# A nanobody against an archaeal CRM domain

The starting design was a nanobody modelled against a helical face and the neighbouring strands of an archaeal CRM domain-containing protein.

Target sequence: MFQESNIQLGKQGITDNFIITLRGHFENHKQVKISVLKNARKNKEDVKAYADEILNRMGNKYTYKMVGFTIILRKWRNAVR

Starting nanobody: QVQLVESGGGLVQTGGSLRLSCAASGRKDDKDNMGWFRQAPGKEREFVSSIGWKVGLMFYANSVKGRFTISRDNAKNTVYLQMNSLKAEDTAVYYCAARERRKSHNGYQVPKRYWGQGTQVTVSS

Predicted starting complex, target first:
């Protein structure tokens, strides 16, 4: 059973539709890998800014780490401290 | 700790404008973004806008794009929300929020957020 899925983040950035799509993936997965496409970023600082905004929008049950230009987002059953 | 103080709320007619300010005090080296959420009576708090503290990327909810503009003054540790073309559905308590970068035991970035007390915005027809 997969605990993860993959999506891409393009030049439109973190939109309401992207957040809706992202929440949808977490209905059946506990982890989502988000590949930040080249046309959406200049460097890793842009990727970090996207990841920070995702946590801002998703809430306190989510954490992230970065691997290259990929954001690994994980949902926990309880709020993370 | 970070303390947030909002100002600029009030009563305005439809089509009018208001400018909200949020001043942050305390330690600020770890902030990753600041922004605004709002809550109307009987509804959940919803995202309005945010701005990255280092990179300056700006984000907007669809309902406010083209009408609201977020900006920052890093020297004053302050973010602003310029609200134009206000509508009755913009009526809410507006909360400033700041997020602090923090790592858990396993090295993941975790949410740590501070809220202001809120400022009322009322848009009458």
């Amino acid at each position: 059973m997969f605990q993860e899925s993959n999506i891409q983040l393009g030049k439109q950035g973190i939109t309401d539709n992207f957040i809706i799509t992202l929440r949808g993936h977490f209905e059946n997965h506990k982890q989502v890998k988000i590949s930040v496409l080249k046309n959406a970023r200049k460097n890793k600082e842009d990727v970090k800014a996207y990841a920070d905004e995702i946590l801002n929008r998703m809430g306190n049950k989510y954490t992230y780490k970065m691997v290259g230009f990929t954001i690994i987002l994980r949902k926990w059953r309880n709020a993370v401290r | 700790q970070v303390q947030l103080v909002e100002s600029g709320g009030g009563l305005v007619q439809t089509g009018g404008s208001l400018r909200l300010s949020c001043a942050a005090s305390g330690r600020k080296d770890d902030k990753d973004n600041m922004g605004w959420f709002r809550q109307a009576p009987g509804k959940e708090r919803e995202f309005v806008s945010s701005i990255g503290w280092k990179v300056g990327l700006m984000f907007y909810a669809n309902s406010v794009k083209g009408r609201f503009t977020i900006s920052r003054d890093n020297a004053k540790n302050t973010v602003y929300l310029q609200m134009n073309s206000l509508k009755a559905e913009d009526t809410a308590v507006y909360y400033c929020a700041a997020r602090e970068r923090r790592k858990s035991h396993n090295g993941y970035q975790v949410p740590k957020r501070y809220w202001g007390q809120g400022t009322q915005v009322t848009v009458s027809s």

Numbering runs sequentially along each chain rather than following an antibody scheme. Every structure and effect described here comes from computational modelling of the interface, not from measurement.

The binder's CDR1 and CDR2 loops, helped by framework residues, lay along the target helix that runs through E45 to R57. CDR3 touched the same helix and reached across to target strand residues T63 to K65 and to V80 near the C-terminus. All mutations were in the binder, and each design was made from and compared with the current lead, initially the starting nanobody.

## The central helix and its surroundings

The first design combined F59K in CDR2 with V110F in CDR3. F59 had rested against target I14, Y50 and E53, and V110 against target T63 and V80. Predicted affinity was far lower, and the model could not place the binder reliably. A charge in a largely nonpolar patch or extra bulk at 110 might have been responsible, but the two could not be separated.

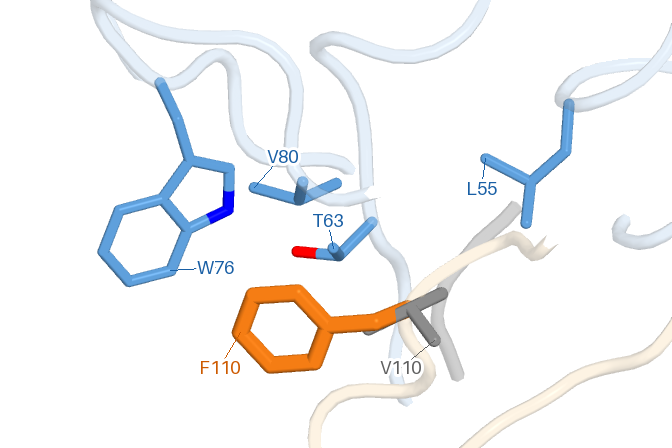
V110F near target L55, T63, W76 and V80, with the old side chain gray, the new one orange and target residues blue. Only one of the repeated predictions is pictured each time, with dashes for its possible hydrogen bonds; only those that persist from model to model count as bonds in the text.

N33V replaced a CDR1 asparagine that hydrogen-bonded to target E53. The mutation was predicted to boost binding, and this design became the current lead. V33 sat against target D52 and N56, while binder V110 lost touch with target T63 and binder P111 with target N60. A compact nonpolar group fitted against the helix was apparently worth more than the hydrogen bond.

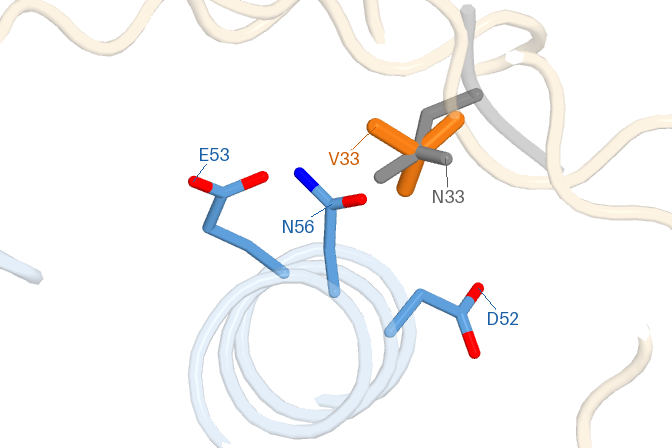
N33V with target D52, E53 and N56.

In CDR3, R113T shortened an arginine that donated a hydrogen bond to the backbone of target N56. The design underperformed in silico. T113 made no lasting contact with the target, probably because threonine could not span the gap.

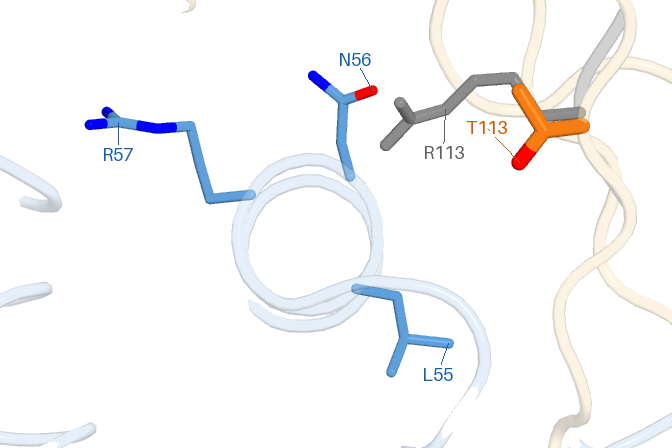
R113T with target L55, N56 and R57.

L57F and F59V were tested together in CDR2, where L57 had touched target A49 and Y50, and F59 target I14, Y50 and E53. Predicted affinity decreased sharply. F57 kept the leucine's partners and added target D46, whereas V59 retained only target E53. Lost coverage of target I14 and Y50 from position 59 was a plausible cause, though neither mutation was isolated.

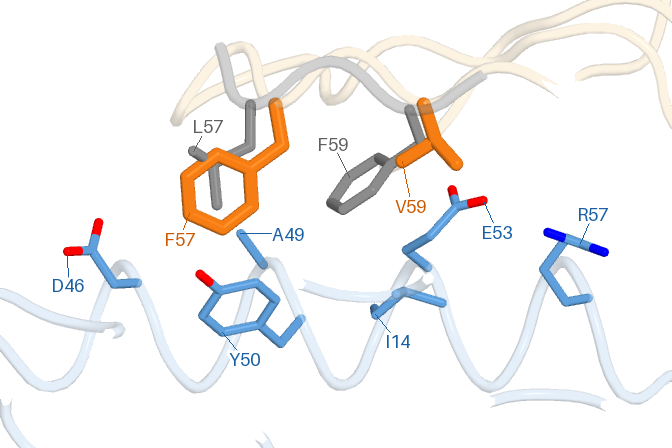
L57F and F59V with target I14, D46, A49, Y50, E53 and R57.

V33S put a small polar residue in place of the valine lying against target D52 and N56. It was predicted to be highly damaging. S33 had no stable partner, although binder R101 gained contact with target K48. Since valine outperformed both asparagine and serine, this position seemed to reward nonpolar bulk that reached the helix.

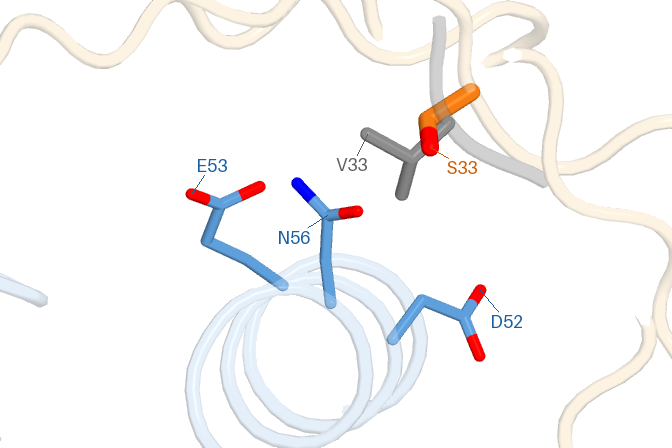
V33S with target D52, E53 and N56.

## The strand edge and the flanks of the helix

Y108E exchanged a CDR3 tyrosine that leaned on target Y64 for an acid. The mutation was predicted to be tolerated, with essentially no change, and was not carried forward. E108 hydrogen-bonded to target T63, touched Y64 and K65, and formed a salt bridge with R74. Binder R101, V110 and P111 also gained contacts. The cost of taking a charged group out of water may have offset these gains.

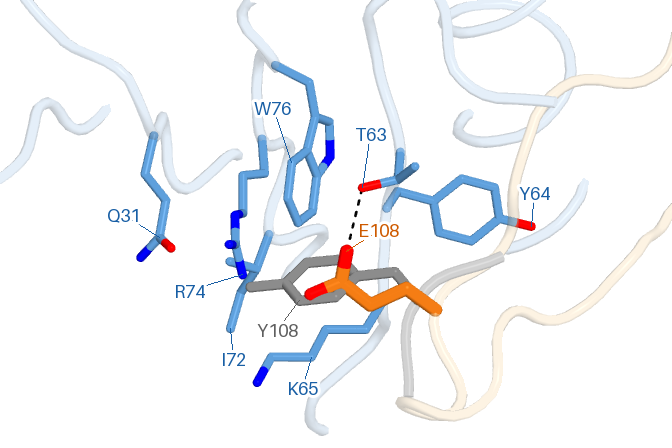
Y108E with target T63, Y64, K65 and R74 among the surrounding residues.

The next design paired S50P in CDR2 with R99I in CDR3. S50 had hydrogen-bonded to target E53, while R99 had bonded to the backbone of target D52 and lain against L55 and N56. The pair was predicted to diminish binding severely, and no trustworthy bound arrangement emerged. Proline lacks serine's hydroxyl and can distort a strand, but the isoleucine could also have contributed.

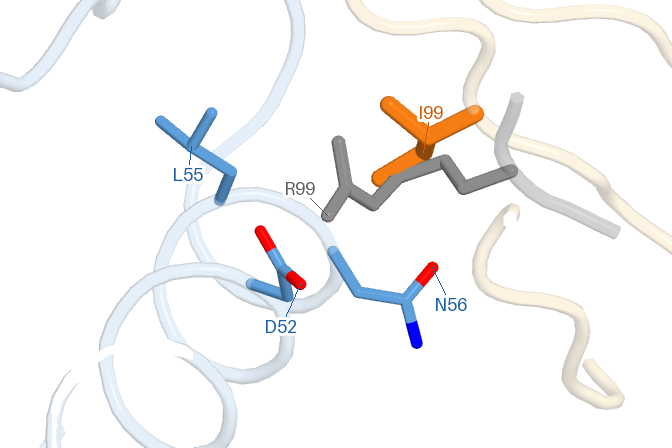
R99I with target D52, L55 and N56.

D32Y removed a CDR1 aspartate that touched target D52, placing two negative charges close together. Predicted affinity was much lower. Y32 found no steady hold on the target, and binder R101 picked up contact with target K48. The contacts did not explain the size of the loss; the aspartate may have helped to shape its own loop.

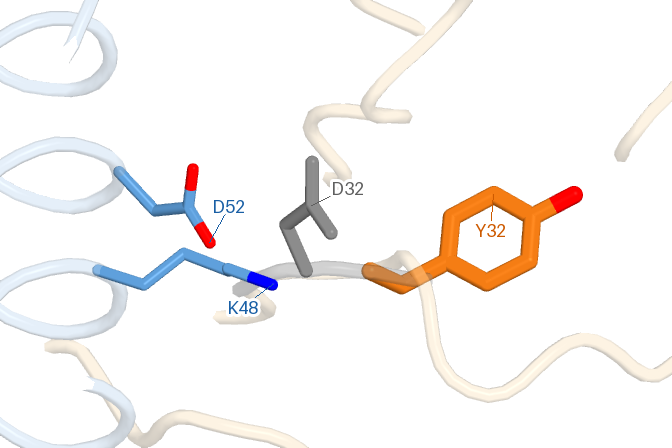
D32Y with target K48 and D52.

R113L offered a nonpolar alternative to the arginine bonded to the backbone of target N56. This design underperformed badly in silico. L113 only grazed N56, and renewed contacts from binder V110 and P111 did not compensate. Together with the threonine result, this suggested that the site needed a long hydrogen-bond donor.

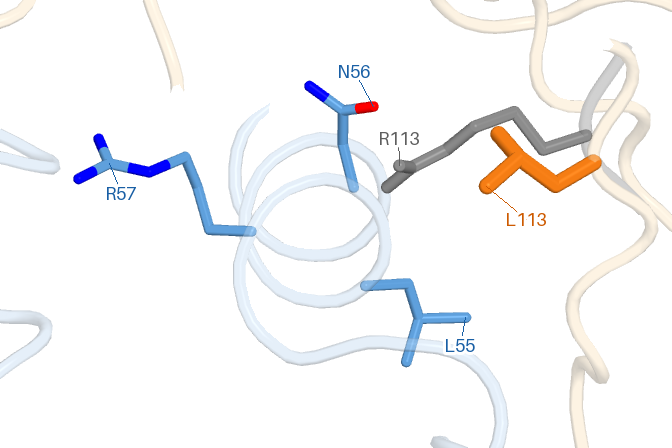
R113L with target L55, N56 and R57.

F59I, made alone, replaced the ring that spanned target I14, Y50 and E53. Predicted affinity fell steeply. Like valine earlier, isoleucine reached only target E53. Hydrophobicity alone was evidently insufficient, and the phenylalanine probably mattered because it extended to target I14 and Y50.

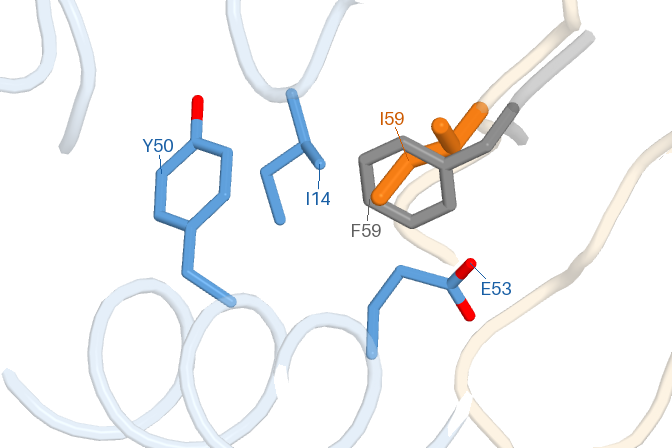
F59I with target I14, Y50 and E53.

D32R in CDR1 was combined with G107E in CDR3. D32 had sat against the like-charged target D52, and G107 had only brushed target Y64 and K65. The combination was predicted to diminish binding. R32 formed no persistent contact despite the nearby acid, while E107 hydrogen-bonded to target T63 and made a salt bridge with R74. Losing the aspartate again could have been the cost, as could losing glycine's flexibility.

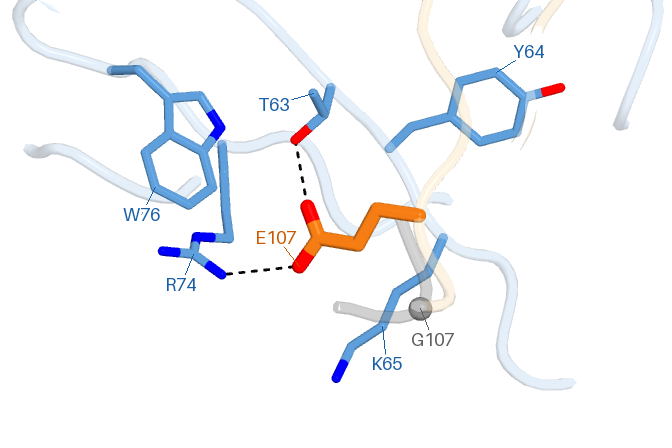
G107E with target T63, Y64, K65, R74 and W76.

## CDR3 and the outer rim

R102W placed a large aromatic group where a CDR3 arginine had made only glancing contact with target R81. Predicted affinity was lower. W102 did not settle on the target, although binder P111 regained target N60. So little contact was lost that the reason remained unclear.

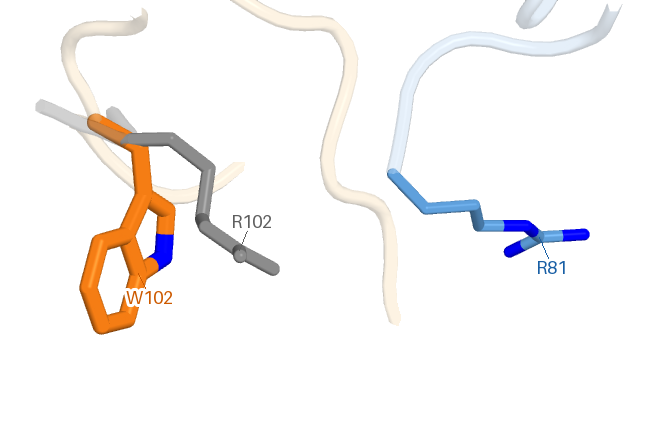
R102W with target R81.

L57I in CDR2 came together with Q109R in CDR3. L57 had contacted target A49 and Y50, and Q109 had lightly touched target L55 and T63. The design outperformed the current lead in silico and replaced it, so both mutations joined N33V. I57 lay against target D46 and Y50, while R109 only skimmed target T63 and R81. These modest shifts did not clearly explain the gain, and neither mutation could be credited alone.

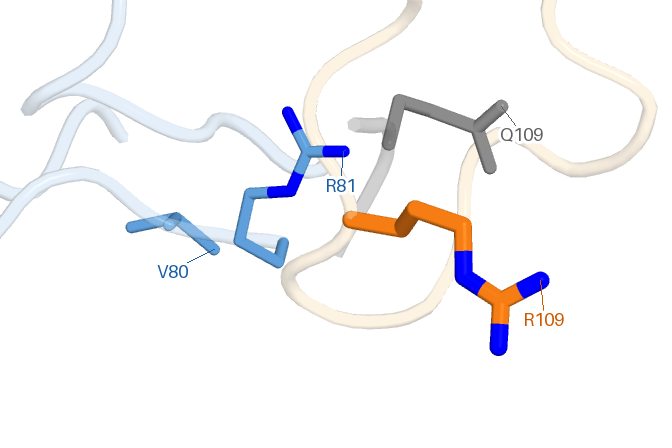
Q109R with target V80 and R81, the old binder being overlaid on the new pose.

In this lead, binder R102 rested on target Y64 and hydrogen-bonded to its backbone. R102M substituted a flexible, uncharged side chain and was predicted to be damaging. M102 made no consistent contact, plausibly because methionine could not supply that hydrogen bond.

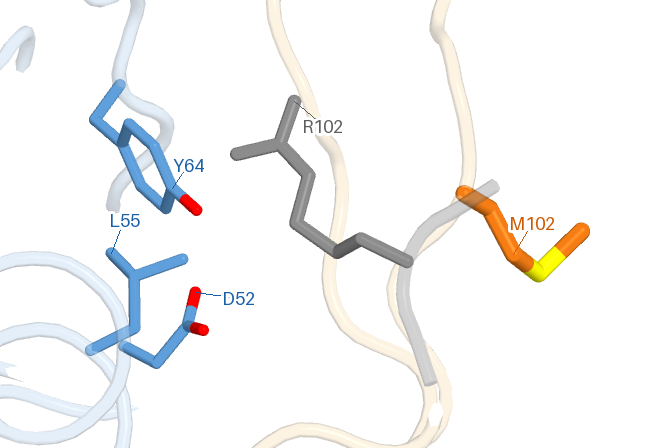
R102M with target D52, L55 and Y64.

R102L tried a shorter, branched residue in place of the same arginine at target Y64. Predicted affinity decreased, and leucine likewise failed to engage the target. With tryptophan, methionine and leucine all underperforming, the position appeared to prefer a long, charged side chain, even when its direct contact was faint.

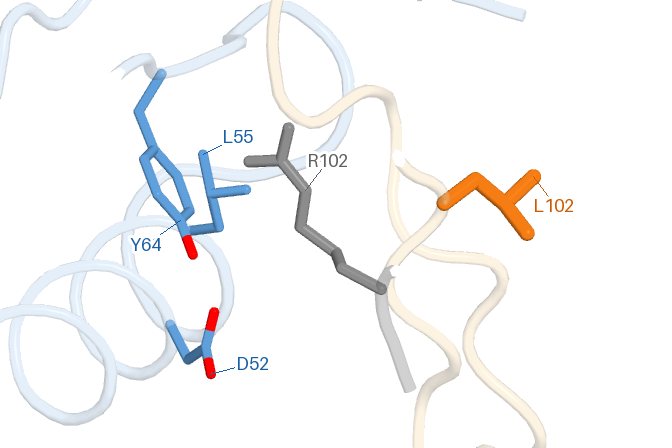
R102L with target D52, L55 and Y64.

R99L changed an arginine whose contact in the current lead was with target L55. It was predicted to be advantageous and was carried forward. L99 nestled against target L55 and N56. Binder R101 gained a salt bridge to target D52 and contact with K48, while binder D32 lost its salt bridge to target K48 and its contact with D52. Leucine probably suited the nonpolar L55 and may have left room for R101. The earlier loss with R99I might therefore have reflected S50P or isoleucine's different branching.

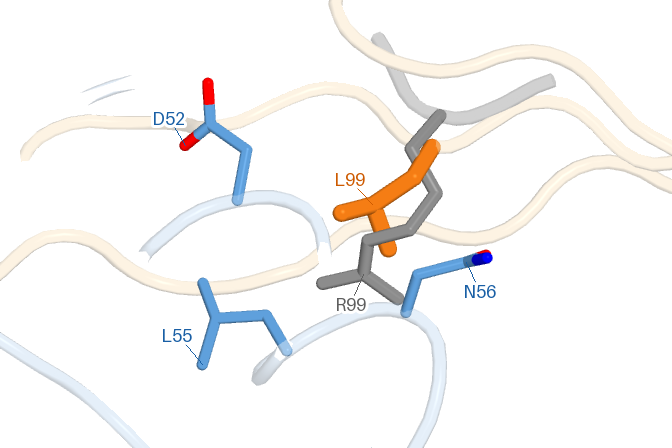
R99L with target D52, L55 and N56.

F59L was paired with V110I. F59 had covered target I14, Y50 and E53, and V110 had touched target V80 and R81. The design underperformed in silico and was not kept. L59 held target I14 and E53 but lost Y50, and I110 contacted target T63 and V80. Nearby, binder V33 and G52 gained contact with target E53, and I57 shifted from target D46 to A49. Losing the ring's contact with Y50 fitted the other results at 59, although V110I may have contributed.

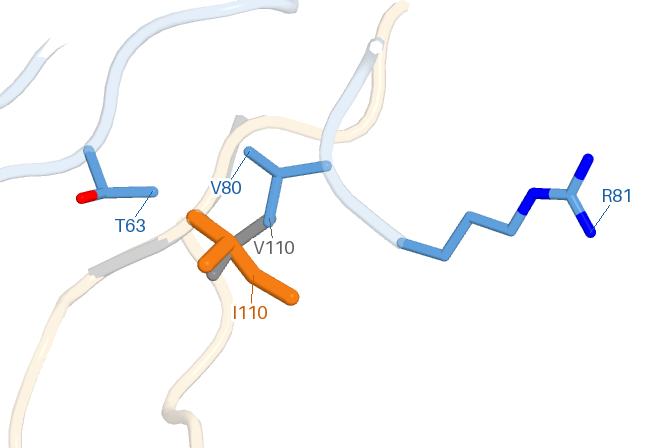
V110I with target T63, V80 and R81.

## The interface as a whole

The best design carried N33V, L57I, R99L and Q109R. Its predicted affinity was far higher than that of the starting nanobody, and its interface was modelled with confidence.

Final nanobody: QVQLVESGGGLVQTGGSLRLSCAASGRKDDKDVMGWFRQAPGKEREFVSSIGWKVGIMFYANSVKGRFTISRDNAKNTVYLQMNSLKAEDTAVYYCAALERRKSHNGYRVPKRYWGQGTQVTVSS

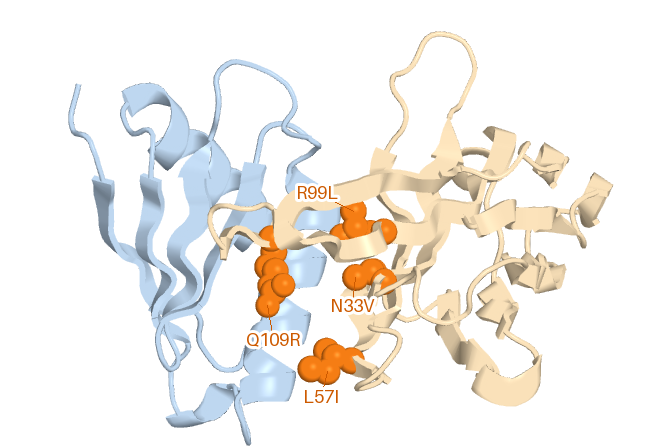
The final complex, with the target pale blue, the binder pale orange and the side chains that differ from the start shown as orange spheres.

The predictions favored well-fitted nonpolar side chains along the target helix: phenylalanine at binder position 59 across target I14, Y50 and E53, valine at 33 against target D52 and N56, and leucine at 99 beside target L55. Around these, they favored arginine at 113 to reach the backbone of target N56, along with keeping binder R102 and D32, whose roles were less clear. Binder I57 and R109 were supported only as a pair. The modelled interface also included binder S50 bonded to target E53, R101 paired with target D52, and a backbone hydrogen bond from R109 to target Y64, though none was tested in isolation.

The changes to avoid, on these predictions, were smaller aliphatic residues at 59, small polar ones at 33, shorter side chains at 113, hydrophobic replacements at 102 and tyrosine at 32. Binder position 108 accepted either tyrosine or glutamate, but neither design that added a salt bridge to target R74 improved predicted binding.